# Editing a minibinder against a PqqD family protein

A valine on one strand of the target, a bacterial PqqD family protein, offered a binder both a backbone for hydrogen bonding and a nonpolar side chain for packing. Leucines and charged residues lay nearby.

Target sequence: MAERTQPNKICRPREDLGIERIEDDLLILDKRNQKVHQLNTTASVIWANIIAGQETDGIVREIVETFDISPEVASQDVTRIVDEFCALGLLENPAEHSNH

Starting minibinder, 81 residues: MSKIIKLFLKVLKEIFKKYKPKLKTPPPLEGNDIFYSPPVTFDVEETKKGDSNIFTIELEDGKYIIKIKDDKPEFIFIKNN

The predicted pose of the binder on its target:
Amino acid sequence: MAERTQPNKICRPREDLGIERIEDDLLILDKRNQKVHQLNTTASVIWANIIAGQETDGIVREIVETFDISPEVASQDVTRIVDEFCALGLLENPAEHSNH
Amino acid sequence: MSKIIKLFLKVLKEIFKKYKPKLKTPPPLEGNDIFYSPPVTFDVEETKKGDSNIFTIELEDGKYIIKIKDDKPEFIFIKNN
């Protein structure tokens, strides 16, 4: 009770990214970090929801409905993929890689 | 987004769509993590040489060099030794 966490809130994607769609996948150019990322269908859906301003619970619900999987699996995958976006530095503050 | 960056991304789209370059496929997840599939990441470098913008994309088995001059992209793949 000493802390209040907003587990559903996700930092917005950086605006200096280049985005291109390949069928159901996405390419993301991070020119600042000199990287290109390819997101598969699941990661692309999650990314699109983050751009749309959805919070974690909303994303999990869409993943469950879209892929017809259990909420527990969807929640784990959303959490892991969002954490990966943070680790790659694709989200605004404080998503920088500590190693760089 | 700049015109050069848009052209570069369109070339990448064609490369990934047509050639389906060998990407490191994440292994199937066991247990409860069926849909975990982390992004696949590549190093890219942009340099400017005269009237051209040159992008180099590093893959496991080689690299693509993409040159854009006068809004005309060209690319080659150089296989690692």

The binder's first strand paired with the target strand carrying that valine, Val36. Its first helix covered target Ile22, Leu27 and Leu29, and a loop reached toward the target's helices.

All structures and changes in binding were computed, not measured. Each round began from the working design, the best so far, and its edits were kept only if they improved on it.

## Round 1

With glutamate in place of Leu9, valine in place of Lys13 and valine in place of Glu46, predicted binding fell short of the working design's. Salt bridges to target Glu20 and Lys31 disappeared, and the helix's new Glu9 sat near target Glu20, where repulsion may have added to the loss.

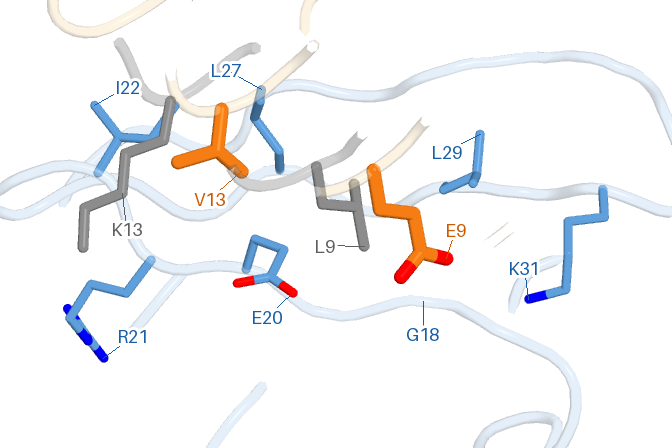
Glutamate at 9 and valine at 13, with old side chains gray, new ones orange and target residues, including Glu20 and Leu29, blue. Each close-up shows one of several predicted models, with close polar atoms joined by dashes; only those that persist from model to model count as bonds in the text.

## Round 2

Once glutamate stood in place of Asp33 and tryptophan in place of Phe35, the modelled interaction was preserved. The larger ring gave up the loop's packing against target Phe67, Ile69 and Asp77, suggesting that this packing was dispensable.

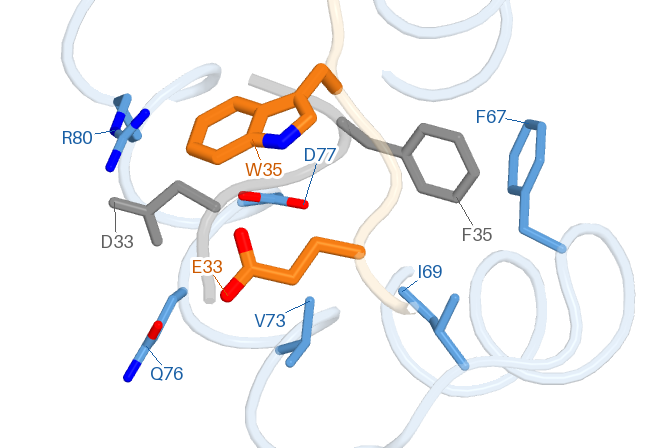
Glutamate at 33 and tryptophan at 35, with target Phe67, Ile69 and Asp77.

## Round 3

The binder with methionine in place of Ile5 and histidine in place of Phe35 was expected to bind about as avidly as the working design. Methionine, also nonpolar, kept the helix's contacts with target Leu29 and Lys31. Histidine retained only target Phe67.

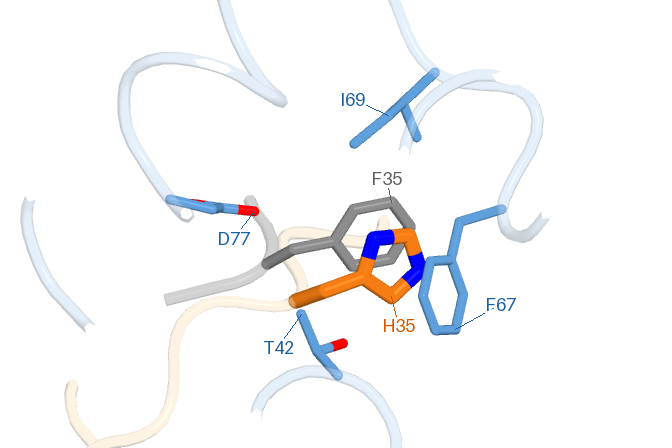
Histidine at 35, with target Phe67, Ile69 and Asp77.

## Round 4

For glutamate in place of both Asp33 and Phe35, binding was expected to hold. Glu33 only grazed the target, while position 35 traded aromatic packing for a backbone hydrogen bond to target Thr42. Binder Ile34 settled against target Ile69 and Asp77, perhaps compensating.

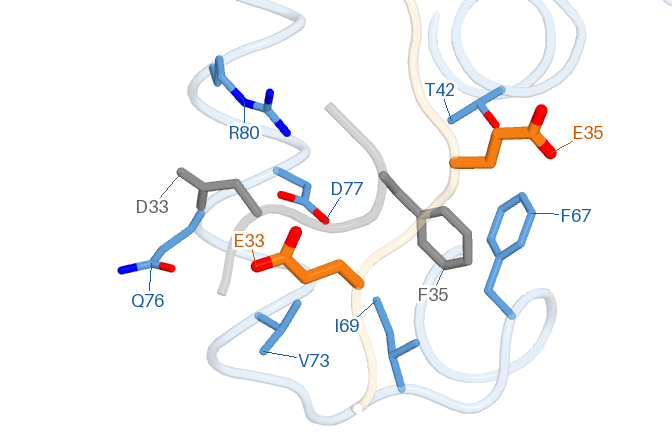
Glutamates at 33 and 35, with target Thr42, Ile69 and Asp77.

## Round 5

Modelling glutamate in place of Ile5 and leucine in place of Ile34 suggested unchanged binding. Glu5 still lay against target Leu29 and formed a salt bridge with target Lys31, while Leu34 met target Gln76. Exposed salt bridges often yield little, because water competes for both charges.

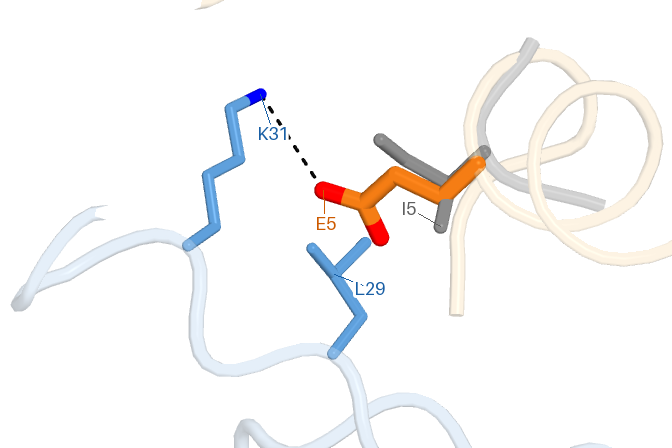
Glutamate at 5, with target Leu29 and Lys31.

## Round 6

With asparagine in place of Phe35, glycine in place of Phe42 and glutamine in place of Asp43, predicted binding paralleled the working design's. Gly42 kept the backbone pairing with target Val36, and Gln43 replaced the salt bridge to target Lys35 with a hydrogen bond. The Asn35 backbone bonded to target Asn40 and Thr42.

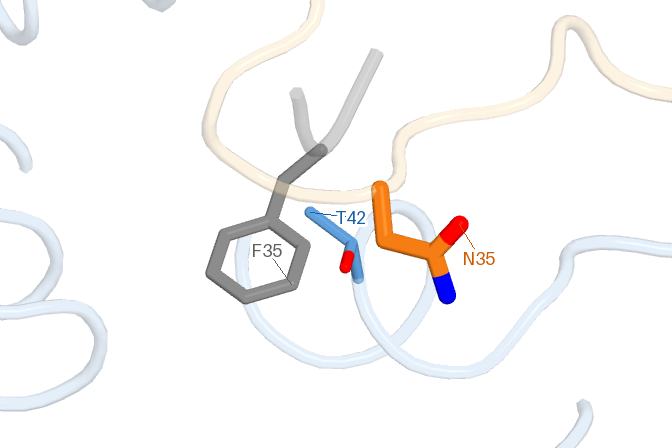
Asparagine at 35 with target Thr42, the old binder laid onto the new pose.

## Round 7

Once glutamine stood in place of Lys13 and histidine in place of Asp43, the computed interaction was maintained. Both positions lost salt bridges, but Gln13 still lay on target Glu20 and Ile22, and His43 bonded to the backbone of target Gln34. Binder Lys10 took over the bridge to Glu20, possibly cushioning the change.

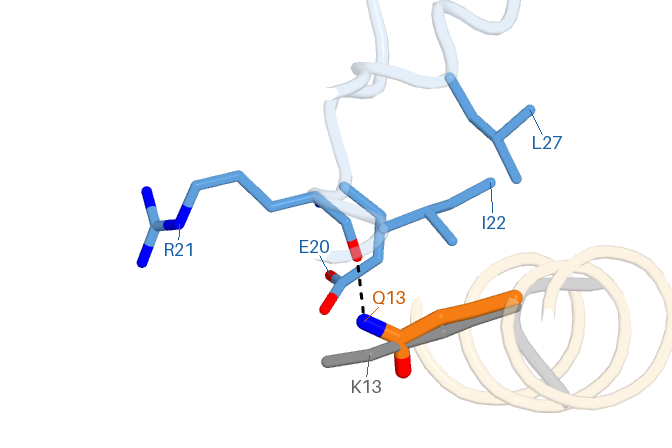
Glutamine at 13, with target Glu20, Arg21 and Ile22.

## Round 8

The binder with tyrosine in place of Phe8, lysine in place of Tyr36 and aspartate in place of Glu46 was expected to bind far less avidly. The original residues had met target Leu29, Arg80 and Lys31, respectively. The variant could not be placed reliably, so its contacts offered no explanation.

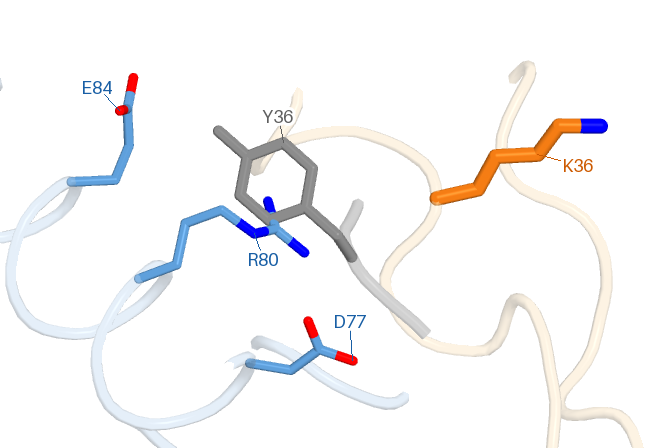
Lysine at 36, with target Asp77, Arg80 and Glu84.

## Round 9

For asparagine in place of Phe35 and glutamate in place of Pro39, binding was expected to fall. Proline, at the start of the strand, had rested against target Leu39, Glu84, Phe85 and Leu88. Glutamate lost the last two and brought a like charge near Glu84. That mismatch was a plausible cause, since Asn35, though detached here, had been tolerated in round 6.

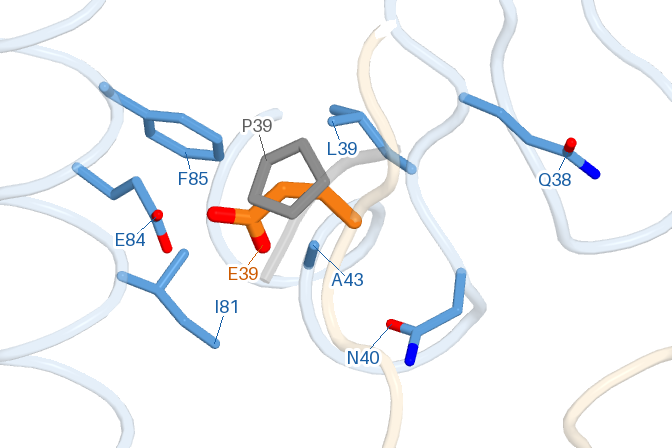
Glutamate at 39, with target Leu39, Glu84 and Phe85.

## Round 10

Modelling methionine in place of Phe16 and serine in place of Asp33 suggested similar binding. On the helix, methionine kept target Leu27 but lost Ile22 and Gln38. Serine replaced a like-charge approach to target Asp77 with a hydrogen bond, so the effects may have offset each other.

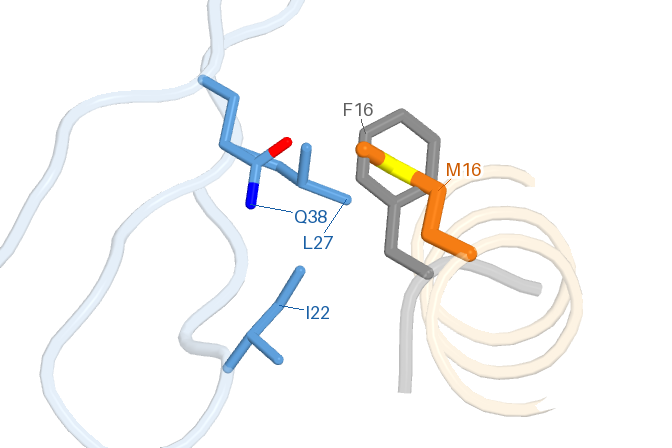
Methionine at 16, with target Ile22, Leu27 and Gln38.

## Round 11

With methionine in place of Phe8 and valine in place of Leu12, predicted binding fell far below the working design's. They still touched target Leu29 and Leu27, respectively, but the shorter Val12 missed target Val36, and binder Lys13 lost its hold on target Glu20. Reduced bulk may have unsettled the helix.

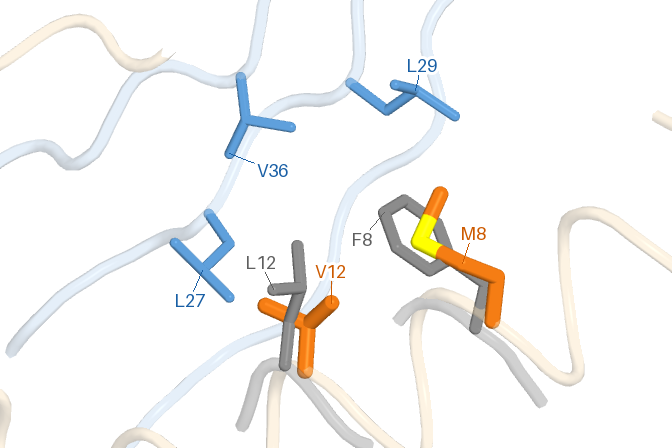
Methionine at 8 and valine at 12, with target Leu27, Leu29 and Val36.

## Round 12

Once tyrosine stood in place of Pro38 and asparagine in place of Val40, the predicted interaction was strengthened, and both edits were kept. Proline had scarcely reached the target and lacked a backbone NH. Tyrosine supplied one and paired with the backbone of target Asn40. The binder's own Asn40 kept its strand pairing with target Gln38 and added a side-chain hydrogen bond, while the preceding loop bonded to target Asn40 and Thr42. Either edit, or both, could have driven the gain.

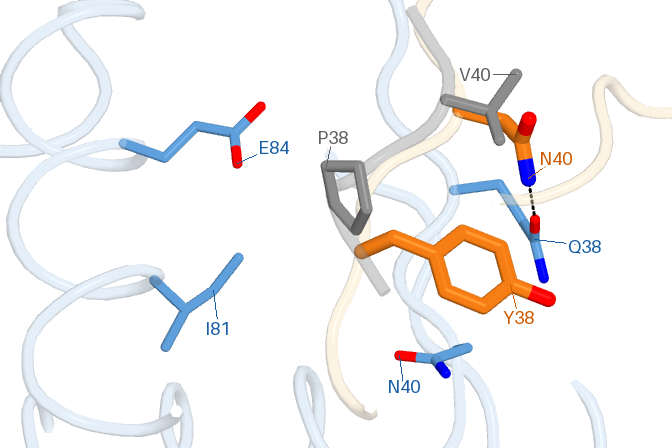
Tyrosine at 38 and asparagine at 40, with target Gln38 and Asn40.

## Round 13

The binder with lysine in place of Tyr38, glutamate in place of Asp43 and proline in place of Glu46 was expected to bind far less avidly than the new working design. Glu43 preserved the salt bridge to target Lys35. The likelier costs were Lys38 leaving target Asn40 for Glu84, and Pro46 losing the bridge to target Lys31.

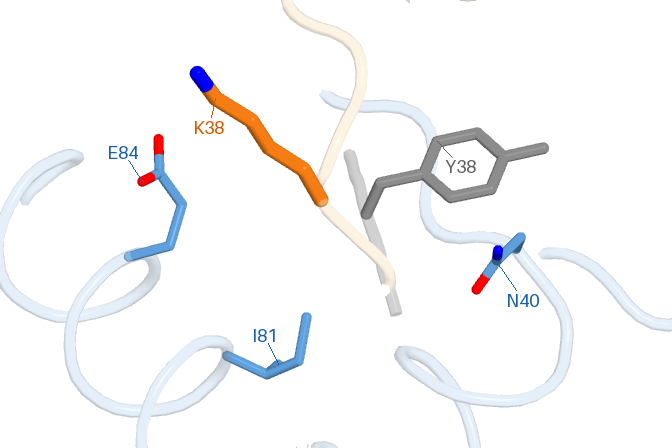
Lysine at 38, with target Asn40, Ile81 and Glu84.

## Round 14

For phenylalanine in place of Leu23, proline in place of Asp43 and isoleucine in place of Val44, binding was expected to rise, and all three were kept. In the loop, Leu23 had merely brushed target Gln38, whereas the broad ring covered target Asp25, Gln38, Leu39 and Asn40. Ile44 kept valine's contacts with target Gln34 through Val36. Added packing may have outweighed the salt bridge lost at position 43, although no edit was tested alone.

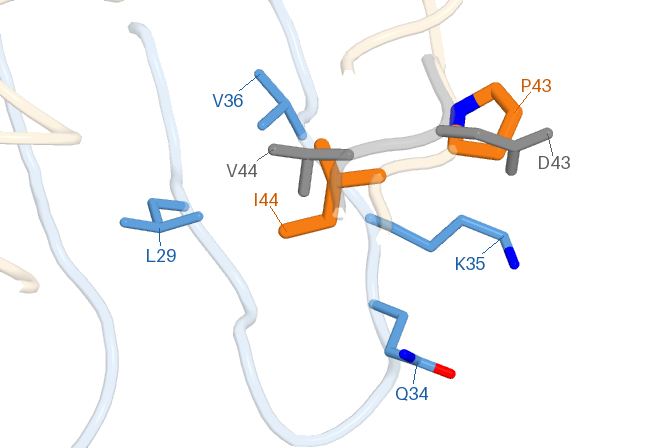
Proline at 43 and isoleucine at 44, with target Gln34, Lys35 and Val36.

## Round 15

Modelling tyrosine in place of Phe16 and valine in place of Ile34 suggested poorer binding. Tyrosine hydrogen-bonded to target Asp25 but left Leu27 and Val36, and binder Phe23 lost most of its packing. Position 34 had contributed little contact, so the hydroxyl seemed the likelier disturbance.

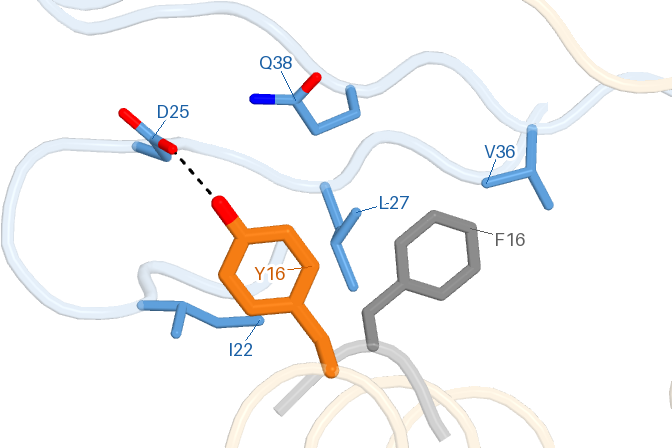
Tyrosine at 16, with target Asp25, Leu27 and Val36.

## Round 16

With tryptophan in place of Lys13, asparagine in place of Phe35 and threonine in place of Glu46, predicted binding lagged far behind the working design's. Tryptophan lay on target Ile22, Asp25 and Leu27, and the Asn35 backbone bonded to target Asn40 and Thr42. These contacts apparently could not repay the lost salt bridges to target Glu20 and Lys31.

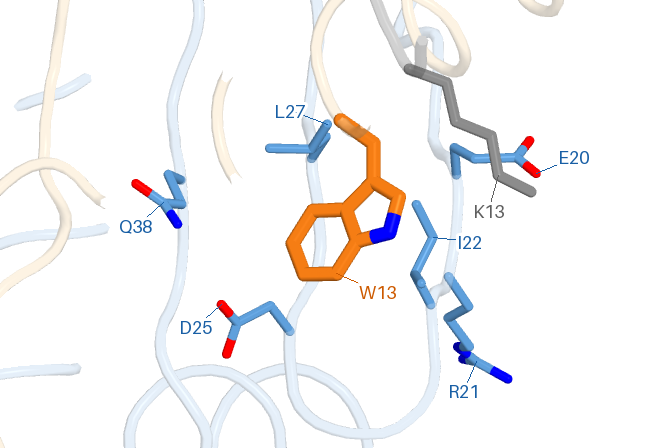
Tryptophan at 13, with target Glu20, Ile22, Asp25 and Leu27.

## Round 17

Once histidine stood in place of Leu9 and tryptophan in place of Phe23, the modelled interaction was severely undermined. Histidine lost target Gly18 and Glu20, tryptophan lost target Asp25, and binder Asn40 lost its side-chain bond to target Gln38. Polarity at 9 or excess bulk at 23 could have been responsible.

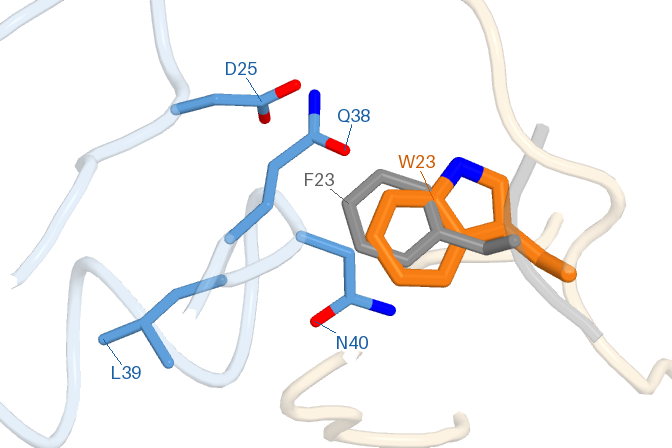
Tryptophan at 23, with target Asp25, Gln38, Leu39 and Asn40.

## Round 18

The binder with isoleucine in place of Pro39 and leucine in place of Ile57 was expected to bind about as avidly as the working design. Ile39 found nonpolar partners in target Leu39, Phe85 and Leu88. On the second strand, Leu57 largely withdrew from target Val36, which binder Phe42 now packed against.

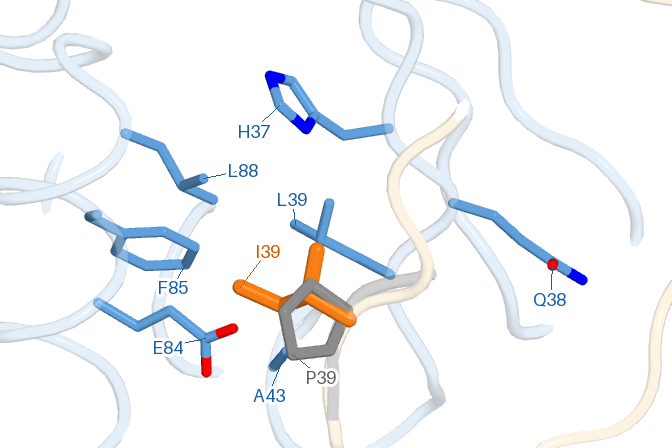
Isoleucine at 39, with target Leu39, Phe85 and Leu88.

## The final design

The best design carried Tyr38 and Asn40 from round 12, with Phe23, Pro43 and Ile44 from round 14. It was predicted to bind far better than the start, through a confidently modelled interface.

Final sequence: MSKIIKLFLKVLKEIFKKYKPKFKTPPPLEGNDIFYSYPNTFPIEETKKGDSNIFTIELEDGKYIIKIKDDKPEFIFIKNN

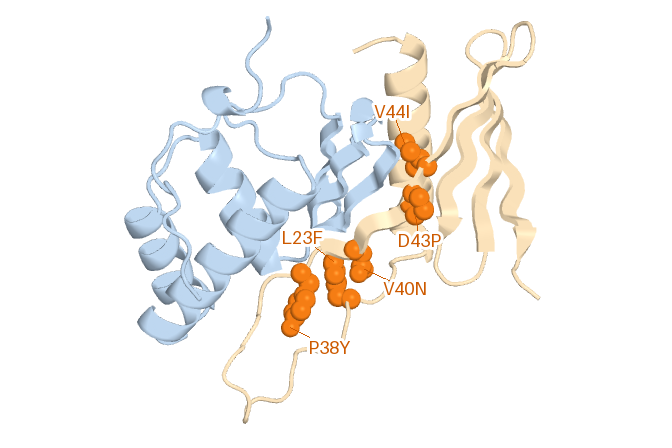
The final complex, with the target pale blue, the binder pale orange and side chains that differ from the start as orange spheres.

## What this target wanted

The predictions favored a binder whose backbone at 38, 40, 42 and 44 paired with target Asn40, Gln38, Val36 and Gln34. Tyrosine at 38 with asparagine at 40 suited this arrangement, as did phenylalanine at 23 together with proline at 43 and isoleucine at 44.

They also favored nonpolar side chains at binder positions 8, 9, 12 and 16, facing the surface around target Leu27 and Leu29, and proline or isoleucine at 39. Binder Lys13 and Glu46 complemented target Glu20 and Lys31, although glutamine served at 13. Binder positions 5, 33, 35 and 43 accepted varied chemistry.

The predictions disfavored acids near target Glu20 or Glu84 and, in the binder, smaller side chains at 8 and 12, tyrosine at 16, tryptophan at 13 or 23, and every tested replacement of Glu46. Each of these came with other edits, so the individual warnings remained inferences.